# Tuning a minibinder against a thioesterase domain-containing protein

The target is a thioesterase domain-containing protein from the Bacteroidota/Chlorobiota group.

Target sequence: MTDLLITKDFKHKFSVTVRFHEVDMLGVCYNAVYINFFETARLEYIKAAGLMPEKGIFSDGNIFFIVRNEINYRGYAFHDDILDVYSKISYIKNSSFGYDHLIVNQKSGKVIVDGKVVIVHVDSKTRKSKRLSENFIENIKKFEPSVKILRE

Starting binder sequence: SNLTPRAERALEQIQGVRKRAQKVIQMVRRGQLTSQTARDALNKLKQVIDYFEDEYEESVDDNSEKVLTDALKAIRKTYRDMRAAIEKQFG

The predicted pose of the binder on its target:
């Protein structure tokens, strides 16, 4: 817990409302649902960064696999709460990159979940890791000037 | 009532969970839950109550404190009622 993530360090926010089917008997959002909120937020992030292919995210022969989720549950969300999901790509390596995420419950104003996600770029034909394109890197650098480039 | 916006939202969350917990109690009494499901709900309610107590103890003003204290007292009683209903139903 040495890395403090705070909302002011994020450019992109996507809001969701906790739905009836996403809560337990007490109206508490299931922990597993936050992974789905992160995924939706990442799709919106990629659109905002100008990296969504015209015919959809997988239409260009590139595959992106999640290989690691790290999630800390610090508070709760309840049915009908509005959650702000913050996302940024914090670093880029040769064939992988990492997201930082925060979830803020609008009612409390507090971070209730934080997360880190590692994604690997894979060639759809060879099924081996694939170097991230210069276009990907240049668009992310424009969208996230603070991104850490850890590649050669 | 003259609650701050933050205290009003906290009260809504506590009351919402309490209302749902009361429905769980009725389901237990009607035999509509397994022992495992009922005890899981009880354990979850304890965790949520502890969260409410920790979260609100440090962040409420004096004017809101009594209302939230009463709400926390009521949901703690609901926890005890659920525990009692489970013991009566499952032994």
């Amino acid at each position: 817990m040495t890395d403090l993530l705070i909302t002011k360090d994020f450019k992109h926010k996507f809001s969701v409302t906790v739905r009836f089917h996403e809560v337990d008997m007490l109206g508490v959002c299931y922990n597993a649902v936050y992974i789905n909120f992160f995924e939706t937020a990442r799709l919106e992030y990629i659109k905002a960064a100008g990296l969504m292919p015209e015919k959809g995210i997988f239409s260009d022969g590139n595959i992106f696999f999640i290989v690691r989720n790290e999630i800390n549950y610090r508070g709760y969300a309840f049915h009908d709460d509005i959650l702000d999901v913050y996302s940024k790509i914090s670093y880029i390596k040769n064939s992988s990159f990492g997201y930082d995420h925060l979830i803020v419950n609008q009612k409390s104003g507090k971070v209730i979940v934080d997360g880190k996600v590692v994604i690997v770029h894979v060639d759809s034909k060879t099924r081996k890791s694939k170097r991230l394109s210069e276009n990907f890197i240049e668009n992310i650098k424009k969208f996230e000037p603070s991104v850490k480039i850890l590649r050669e | 009532s003259n609650l701050t916006p933050r205290a009003e939202r906290a009260l809504e969350q506590i009351q919402g969970v309490r209302k749902r917990a009361q429905k769980v109690i009725q389901m237990v009494r009607r035999g509509q839950l397994t022992s495992q499901t009922a005890r899981d709900a009880l354990n979850k309610l304890k965790q949520v109550i502890d969260y409410f107590e920790d979260e609100y103890e440090e962040s409420v003003d004096d004017n809101s404190e009594k209302v939230l204290t009463d709400a926390l007292k009521a949901i703690r009683k609901t926890y005890r009622d659920m525990r009692a209903a489970i013991e009566k139903q499952f032994g």

Nothing here is measured in a lab: structures and outcomes alike are computed predictions.

## 1. Gln13Val and Tyr51Ala

Predicted affinity for Gln13Val with Tyr51Ala is severely compromised, so the starting binder remains the reference, the design to beat. In that design, Gln13 on helix 1 rests against target Phe78, and Tyr51 on helix 2 covers target Gly75 and Tyr76. The variant cannot be placed reliably on the target. Lost packing is a plausible cause, though neither mutation can be singled out.

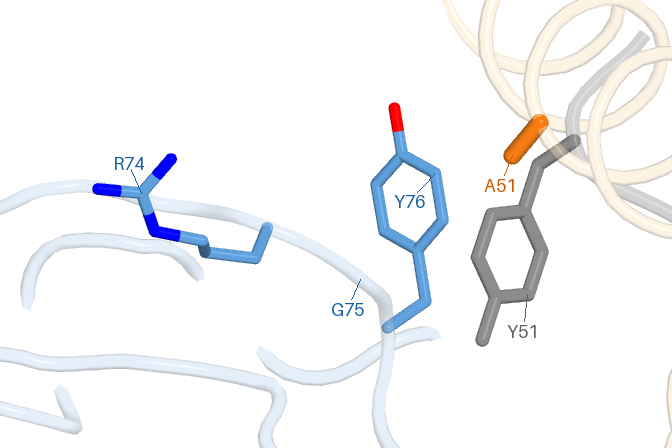
Tyr51Ala, with the old side chain gray, the new one orange, and target Arg74, Gly75 and Tyr76 blue. Dashes in these pictures mark polar contacts in a single prediction; the text counts only contacts that most of the models share.

## 2. Gln13His

With Gln13His, predicted affinity improves, and this variant becomes the reference. Histidine keeps the contact with target Phe78 and adds a hydrogen bond to target Asp81. Its compact polar ring probably suits a spot where aromatic and acidic residues meet.

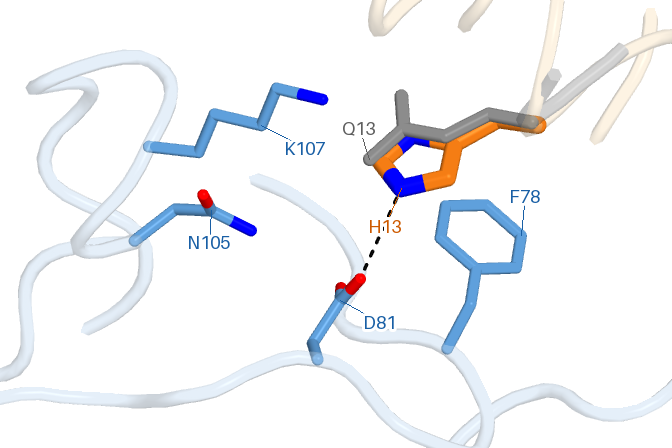
Gln13His beside target Phe78 and Asp81.

## 3. Lys44Tyr

The Lys44Tyr variant is predicted to bind far less tightly than the reference. Lys44, on binder helix 2, forms a salt bridge with target Asp24 and lies against target Leu26 and Val28. Tyrosine yields no trustworthy binding arrangement, leaving open whether lost charge or added bulk is responsible.

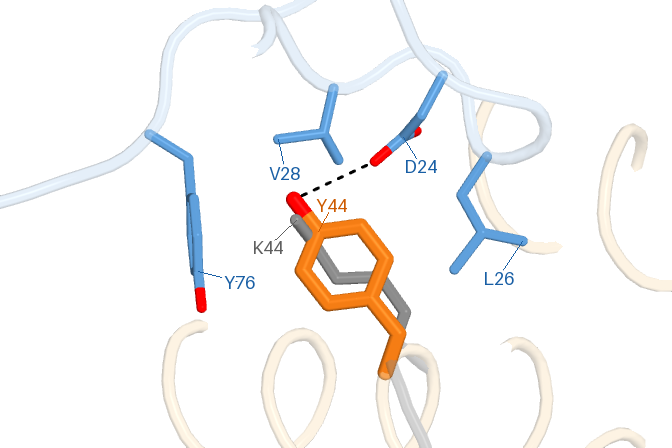
Lys44Tyr near target Asp24, Leu26 and Val28.

## 4. Tyr51Gln and Glu55Asp

The variant combining Tyr51Gln and Glu55Asp shows sharply reduced predicted binding. These helix 2 mutations remove the ring covering target Gly75 and Tyr76 and shorten the acid paired with target Lys110. Either could matter, and the modelled complex is too uncertain to show new contacts.

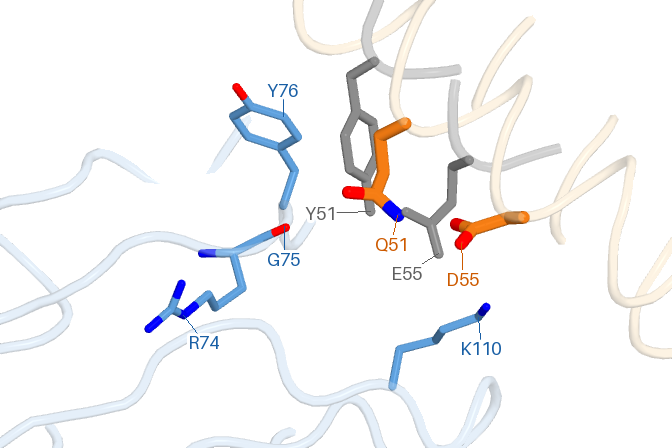
Tyr51Gln and Glu55Asp with target Gly75, Tyr76 and Lys110.

## 5. Arg9Thr and Gln47Pro

With Arg9Thr and Gln47Pro, computed affinity increases, and both join His13 in the reference. On binder helix 1, Arg9 pairs with target Asp81 but also presses against the similarly charged target Lys107. Thr9 instead touches target Ser108, while binder Glu8 gains a salt bridge to that lysine.

On helix 2, position 47 only grazes target Tyr76 as either residue. Relief of charge repulsion may explain the gain, but the two mutations are not tested separately.

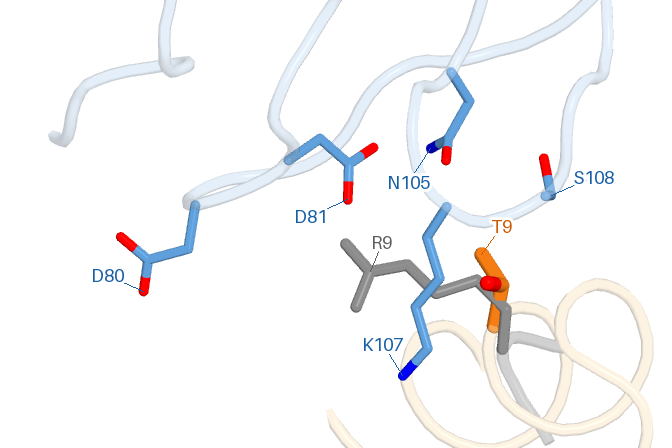
Arg9Thr near target Asp81, Lys107 and Ser108.

## 6. Pro5Gln and Lys44Tyr

Predicted affinity for Pro5Gln with Lys44Tyr is compromised. Position 5, on binder helix 1, contacts target Lys107 either way. Tyr44 loses the lysine's contacts with target Asp24 and Val28 and only brushes Leu26. Given variant 3, tyrosine is the likelier cause.

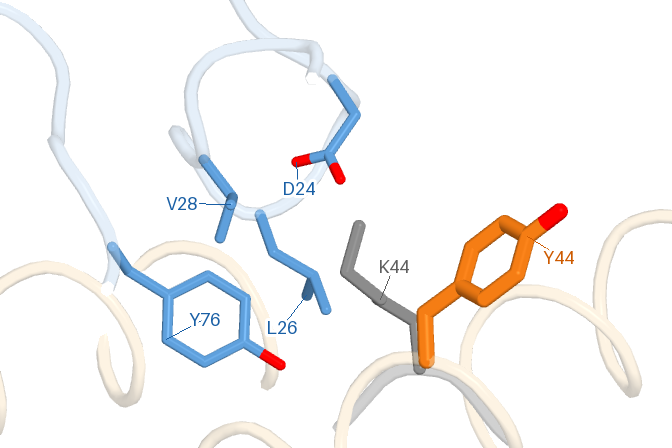
Lys44Tyr alongside target Asp24, Leu26, Val28 and Tyr76.

## 7. Asn2Gly

After Asn2Gly, predicted affinity is maintained, and the reference stays as it is. Neither residue at this binder loop position makes lasting contact with the target, which fits the neutral result.

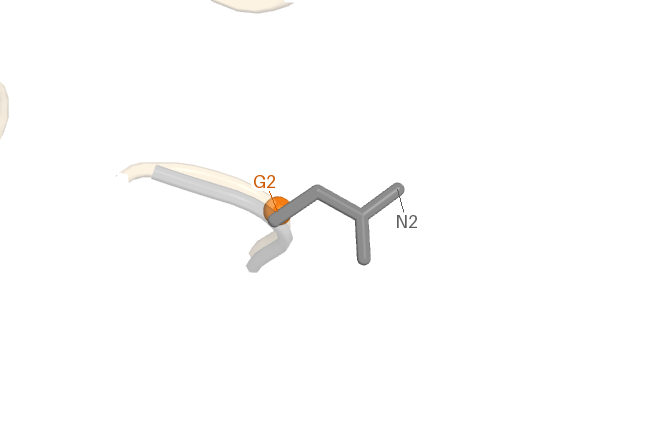
Asn2Gly, with no target residue near enough to draw.

## 8. Thr9Val

The Thr9Val variant is expected to bind about as tightly as the reference, which keeps threonine. Valine, similar in size and branching, retains the contact with target Ser108 and adds one with Lys107. The threonine hydroxyl therefore seems dispensable.

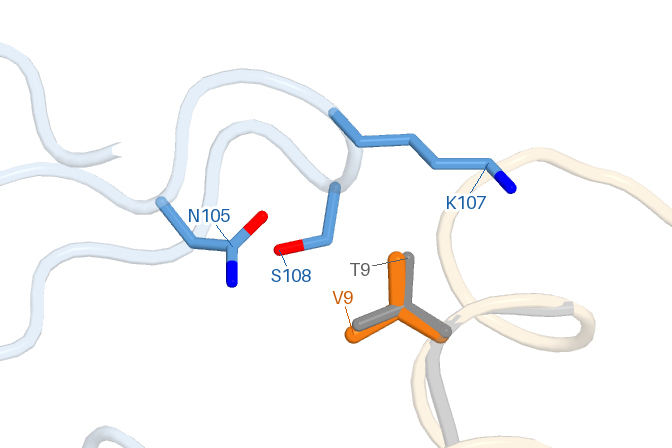
Thr9Val beside target Lys107 and Ser108.

## 9. Thr9Trp and His13Trp

The variant carrying Thr9Trp and His13Trp shows greatly reduced predicted binding. Trp9 touches target Lys107 and Ser108 and hydrogen-bonds to Asp81. Trp13 gives up histidine's bond to that aspartate and lies against target Tyr76 and Phe78.

Elsewhere, binder Glu8 loses its salt bridge to target Lys107, and binder Phe52 leaves target Phe78. The large rings may disturb neighbouring contacts, though their separate effects are unknown.

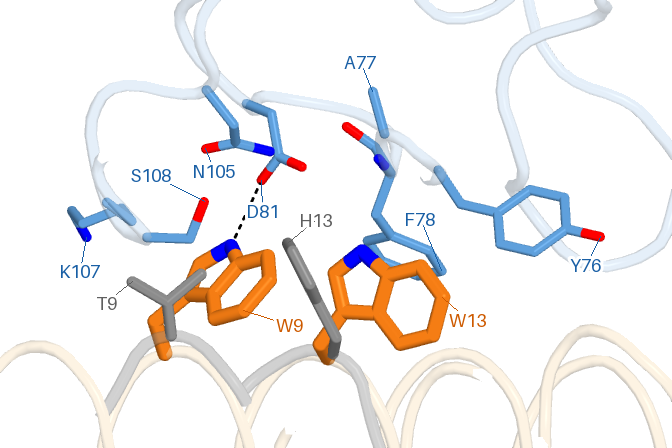
Thr9Trp and His13Trp with target Tyr76, Phe78, Asp81 and Lys107.

## 10. Val48Ile and Tyr51Trp

With Val48Ile and Tyr51Trp, computed affinity decreases relative to the reference. On binder helix 2, Ile48 keeps valine's contacts with target Tyr76 and Phe78 and adds Val28. Trp51 still covers target Gly75 and Tyr76 and adds Phe78. These contacts do not explain the decline: touching more residues need not mean fitting better.

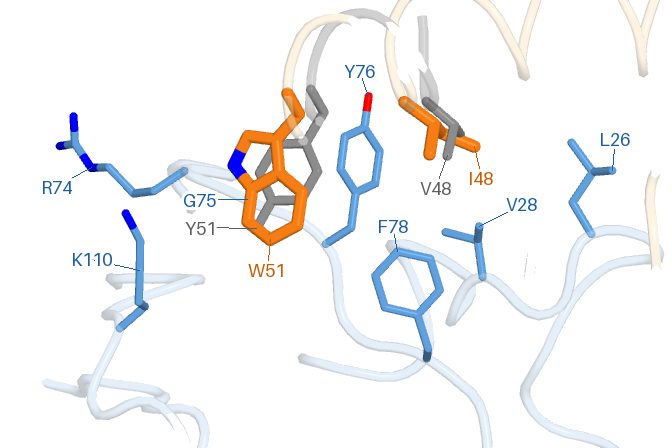
Val48Ile and Tyr51Trp near target Val28, Gly75, Tyr76 and Phe78.

## 11. Tyr51Leu

Modelled affinity for Tyr51Leu is compromised. Leucine still meets target Tyr76 but no longer reaches Gly75. Hydrophobicity alone appears insufficient, perhaps because a flat ring lies along this stretch of the target better than a branched chain does.

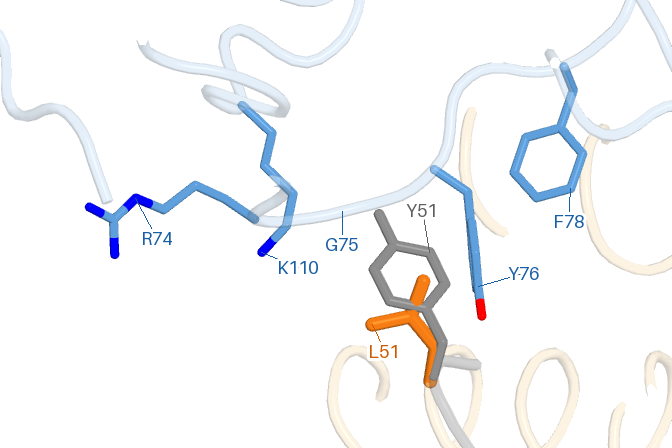
Tyr51Leu beside target Gly75 and Tyr76.

## 12. Val17Ala and Arg20Pro

After Val17Ala and Arg20Pro, both on helix 1, predicted affinity worsens. Ala17 loses valine's contact with target Phe78 and only skims Leu26. Pro20 keeps arginine's contact with target Leu26 but loses Gly27 and the hydrogen bond to His79. Binder Glu55 also loses its salt bridge to target Lys110. Reduced packing, lost polar bonds and helix strain from proline could all contribute.

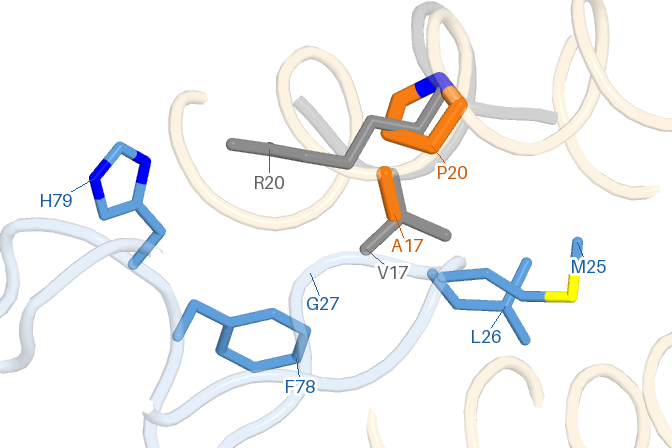
Val17Ala and Arg20Pro with target Leu26, Gly27, Phe78 and His79.

## 13. Glu8Arg and Ala41Arg

The variant with Glu8Arg and Ala41Arg is predicted to bind less tightly than the reference. Reversing the charge at binder position 8 removes the salt bridge to target Lys107 and leaves no stable contact. On helix 2, Arg41 leans on target Met25, whereas alanine scarcely reaches Leu26, and binder Leu33 loses its contact with that methionine. Either change could account for the decline.

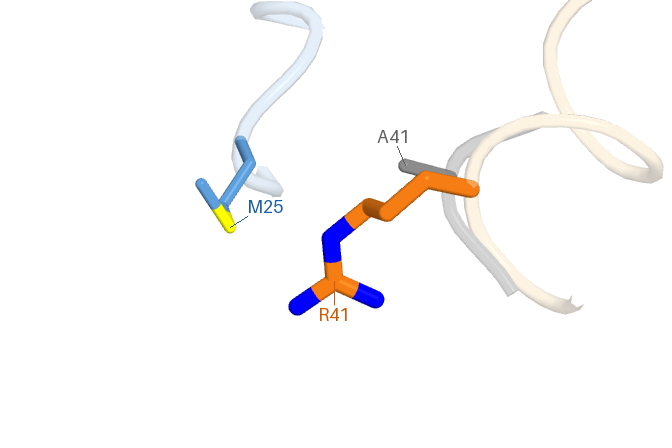
Ala41Arg next to target Met25.

## 14. Phe52Gly

The Phe52Gly variant shows much weaker predicted binding. Phe52, on binder helix 2, sits against target Phe78, and glycine has no side chain to take its place. Binder Val48 also loses target Tyr76, and binder Glu58 its salt bridge to target Lys110. The ring probably both supplies packing and helps seat the helix, which flexible glycine may loosen.

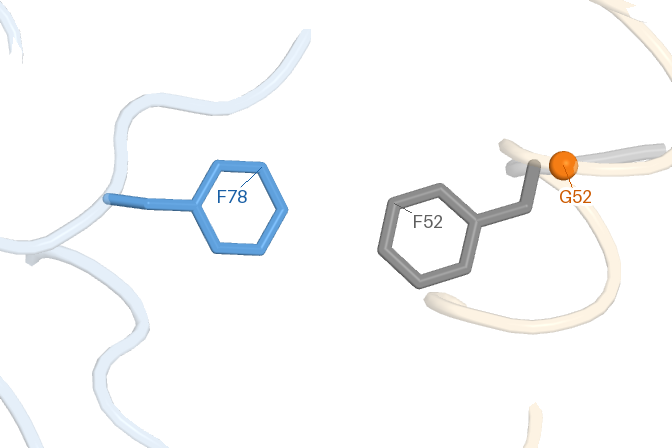
Phe52Gly beside target Phe78.

## 15. Lys44Asn

With Lys44Asn, computed affinity roughly matches the reference, which keeps lysine. Like tyrosine, asparagine forfeits the salt bridge to target Asp24 and hardly reaches Leu26. The bridge thus seems optional, suggesting that tyrosine's penalty comes from its bulk or shape.

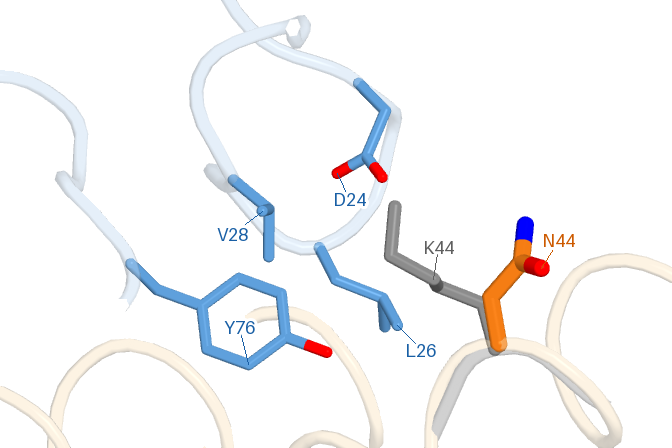
Lys44Asn near target Asp24, Leu26 and Val28.

## 16. Tyr51Trp

Predicted affinity for Tyr51Trp alone is compromised. The larger ring keeps target Tyr76 but trades Gly75 for Phe78. Binder Phe52 loses that phenylalanine, and binder Glu58 its bridge to target Lys110. Since variant 10 retains target Gly75 and still declines, overall ring fit probably matters more than any one contact.

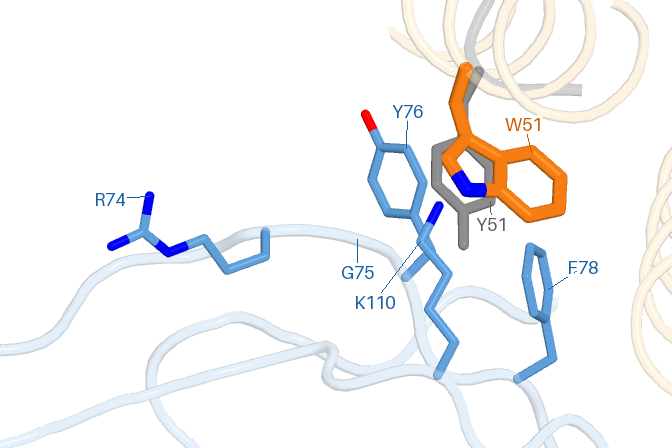
Tyr51Trp with target Gly75, Tyr76, Phe78 and Lys110.

## 17. Glu58Asp

After Glu58Asp, predicted affinity is maintained, and the reference keeps glutamate. Both acids reach from binder helix 2 to form a salt bridge with target Lys110, so the shorter side chain appears sufficient.

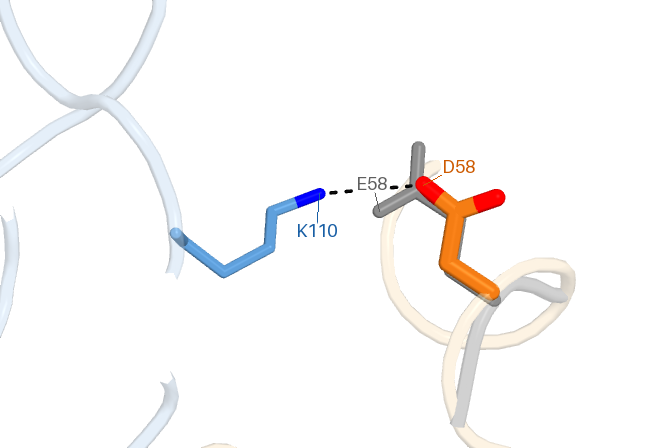
Glu58Asp beside target Lys110.

## What this target wants from a binder

The best design is variant 5, which carries Arg9Thr, Gln13His and Gln47Pro. Its interface is modelled confidently, and it is predicted to bind far better than the start.

Final binder sequence: SNLTPRAETALEHIQGVRKRAQKVIQMVRRGQLTSQTARDALNKLKPVIDYFEDEYEESVDDNSEKVLTDALKAIRKTYRDMRAAIEKQFG

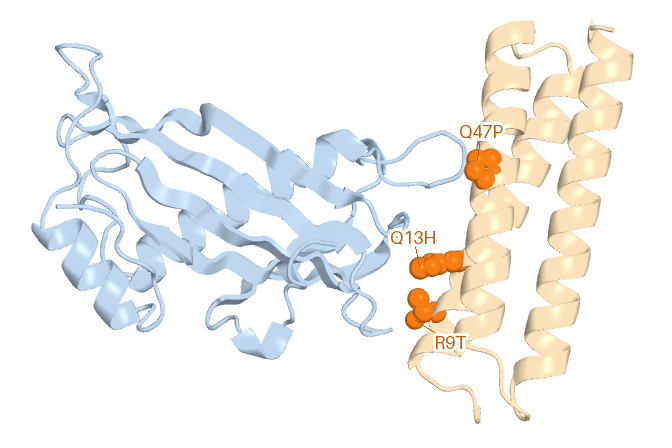
The final complex, with the target pale blue, the binder pale orange and the side chains that differ from the start as orange spheres.

The predictions favor a closely fitted hydrophobic patch over target Gly75, Tyr76 and Phe78. Tyrosine at binder position 51 and phenylalanine at 52 have the clearest support, with Val17 and Val48 packing alongside. Histidine is favored at 13, where it both touches target Phe78 and hydrogen-bonds to Asp81.

Around this patch, the favored designs have a small branched residue at 9, Arg20 bonding to target His79, and acids facing the target's lysines: position 8 toward Lys107, and 55 and 58 toward Lys110. The evidence for 8, 20 and 55 comes only from paired mutations. Position 58 accepts either acid, and 44 accepts lysine or asparagine.

The predictions disfavor tyrosine at 44, leucine or tryptophan at 51, and glycine at 52. They also argue against pairing tryptophans at 9 and 13, arginines at 8 and 41, or alanine at 17 with proline at 20.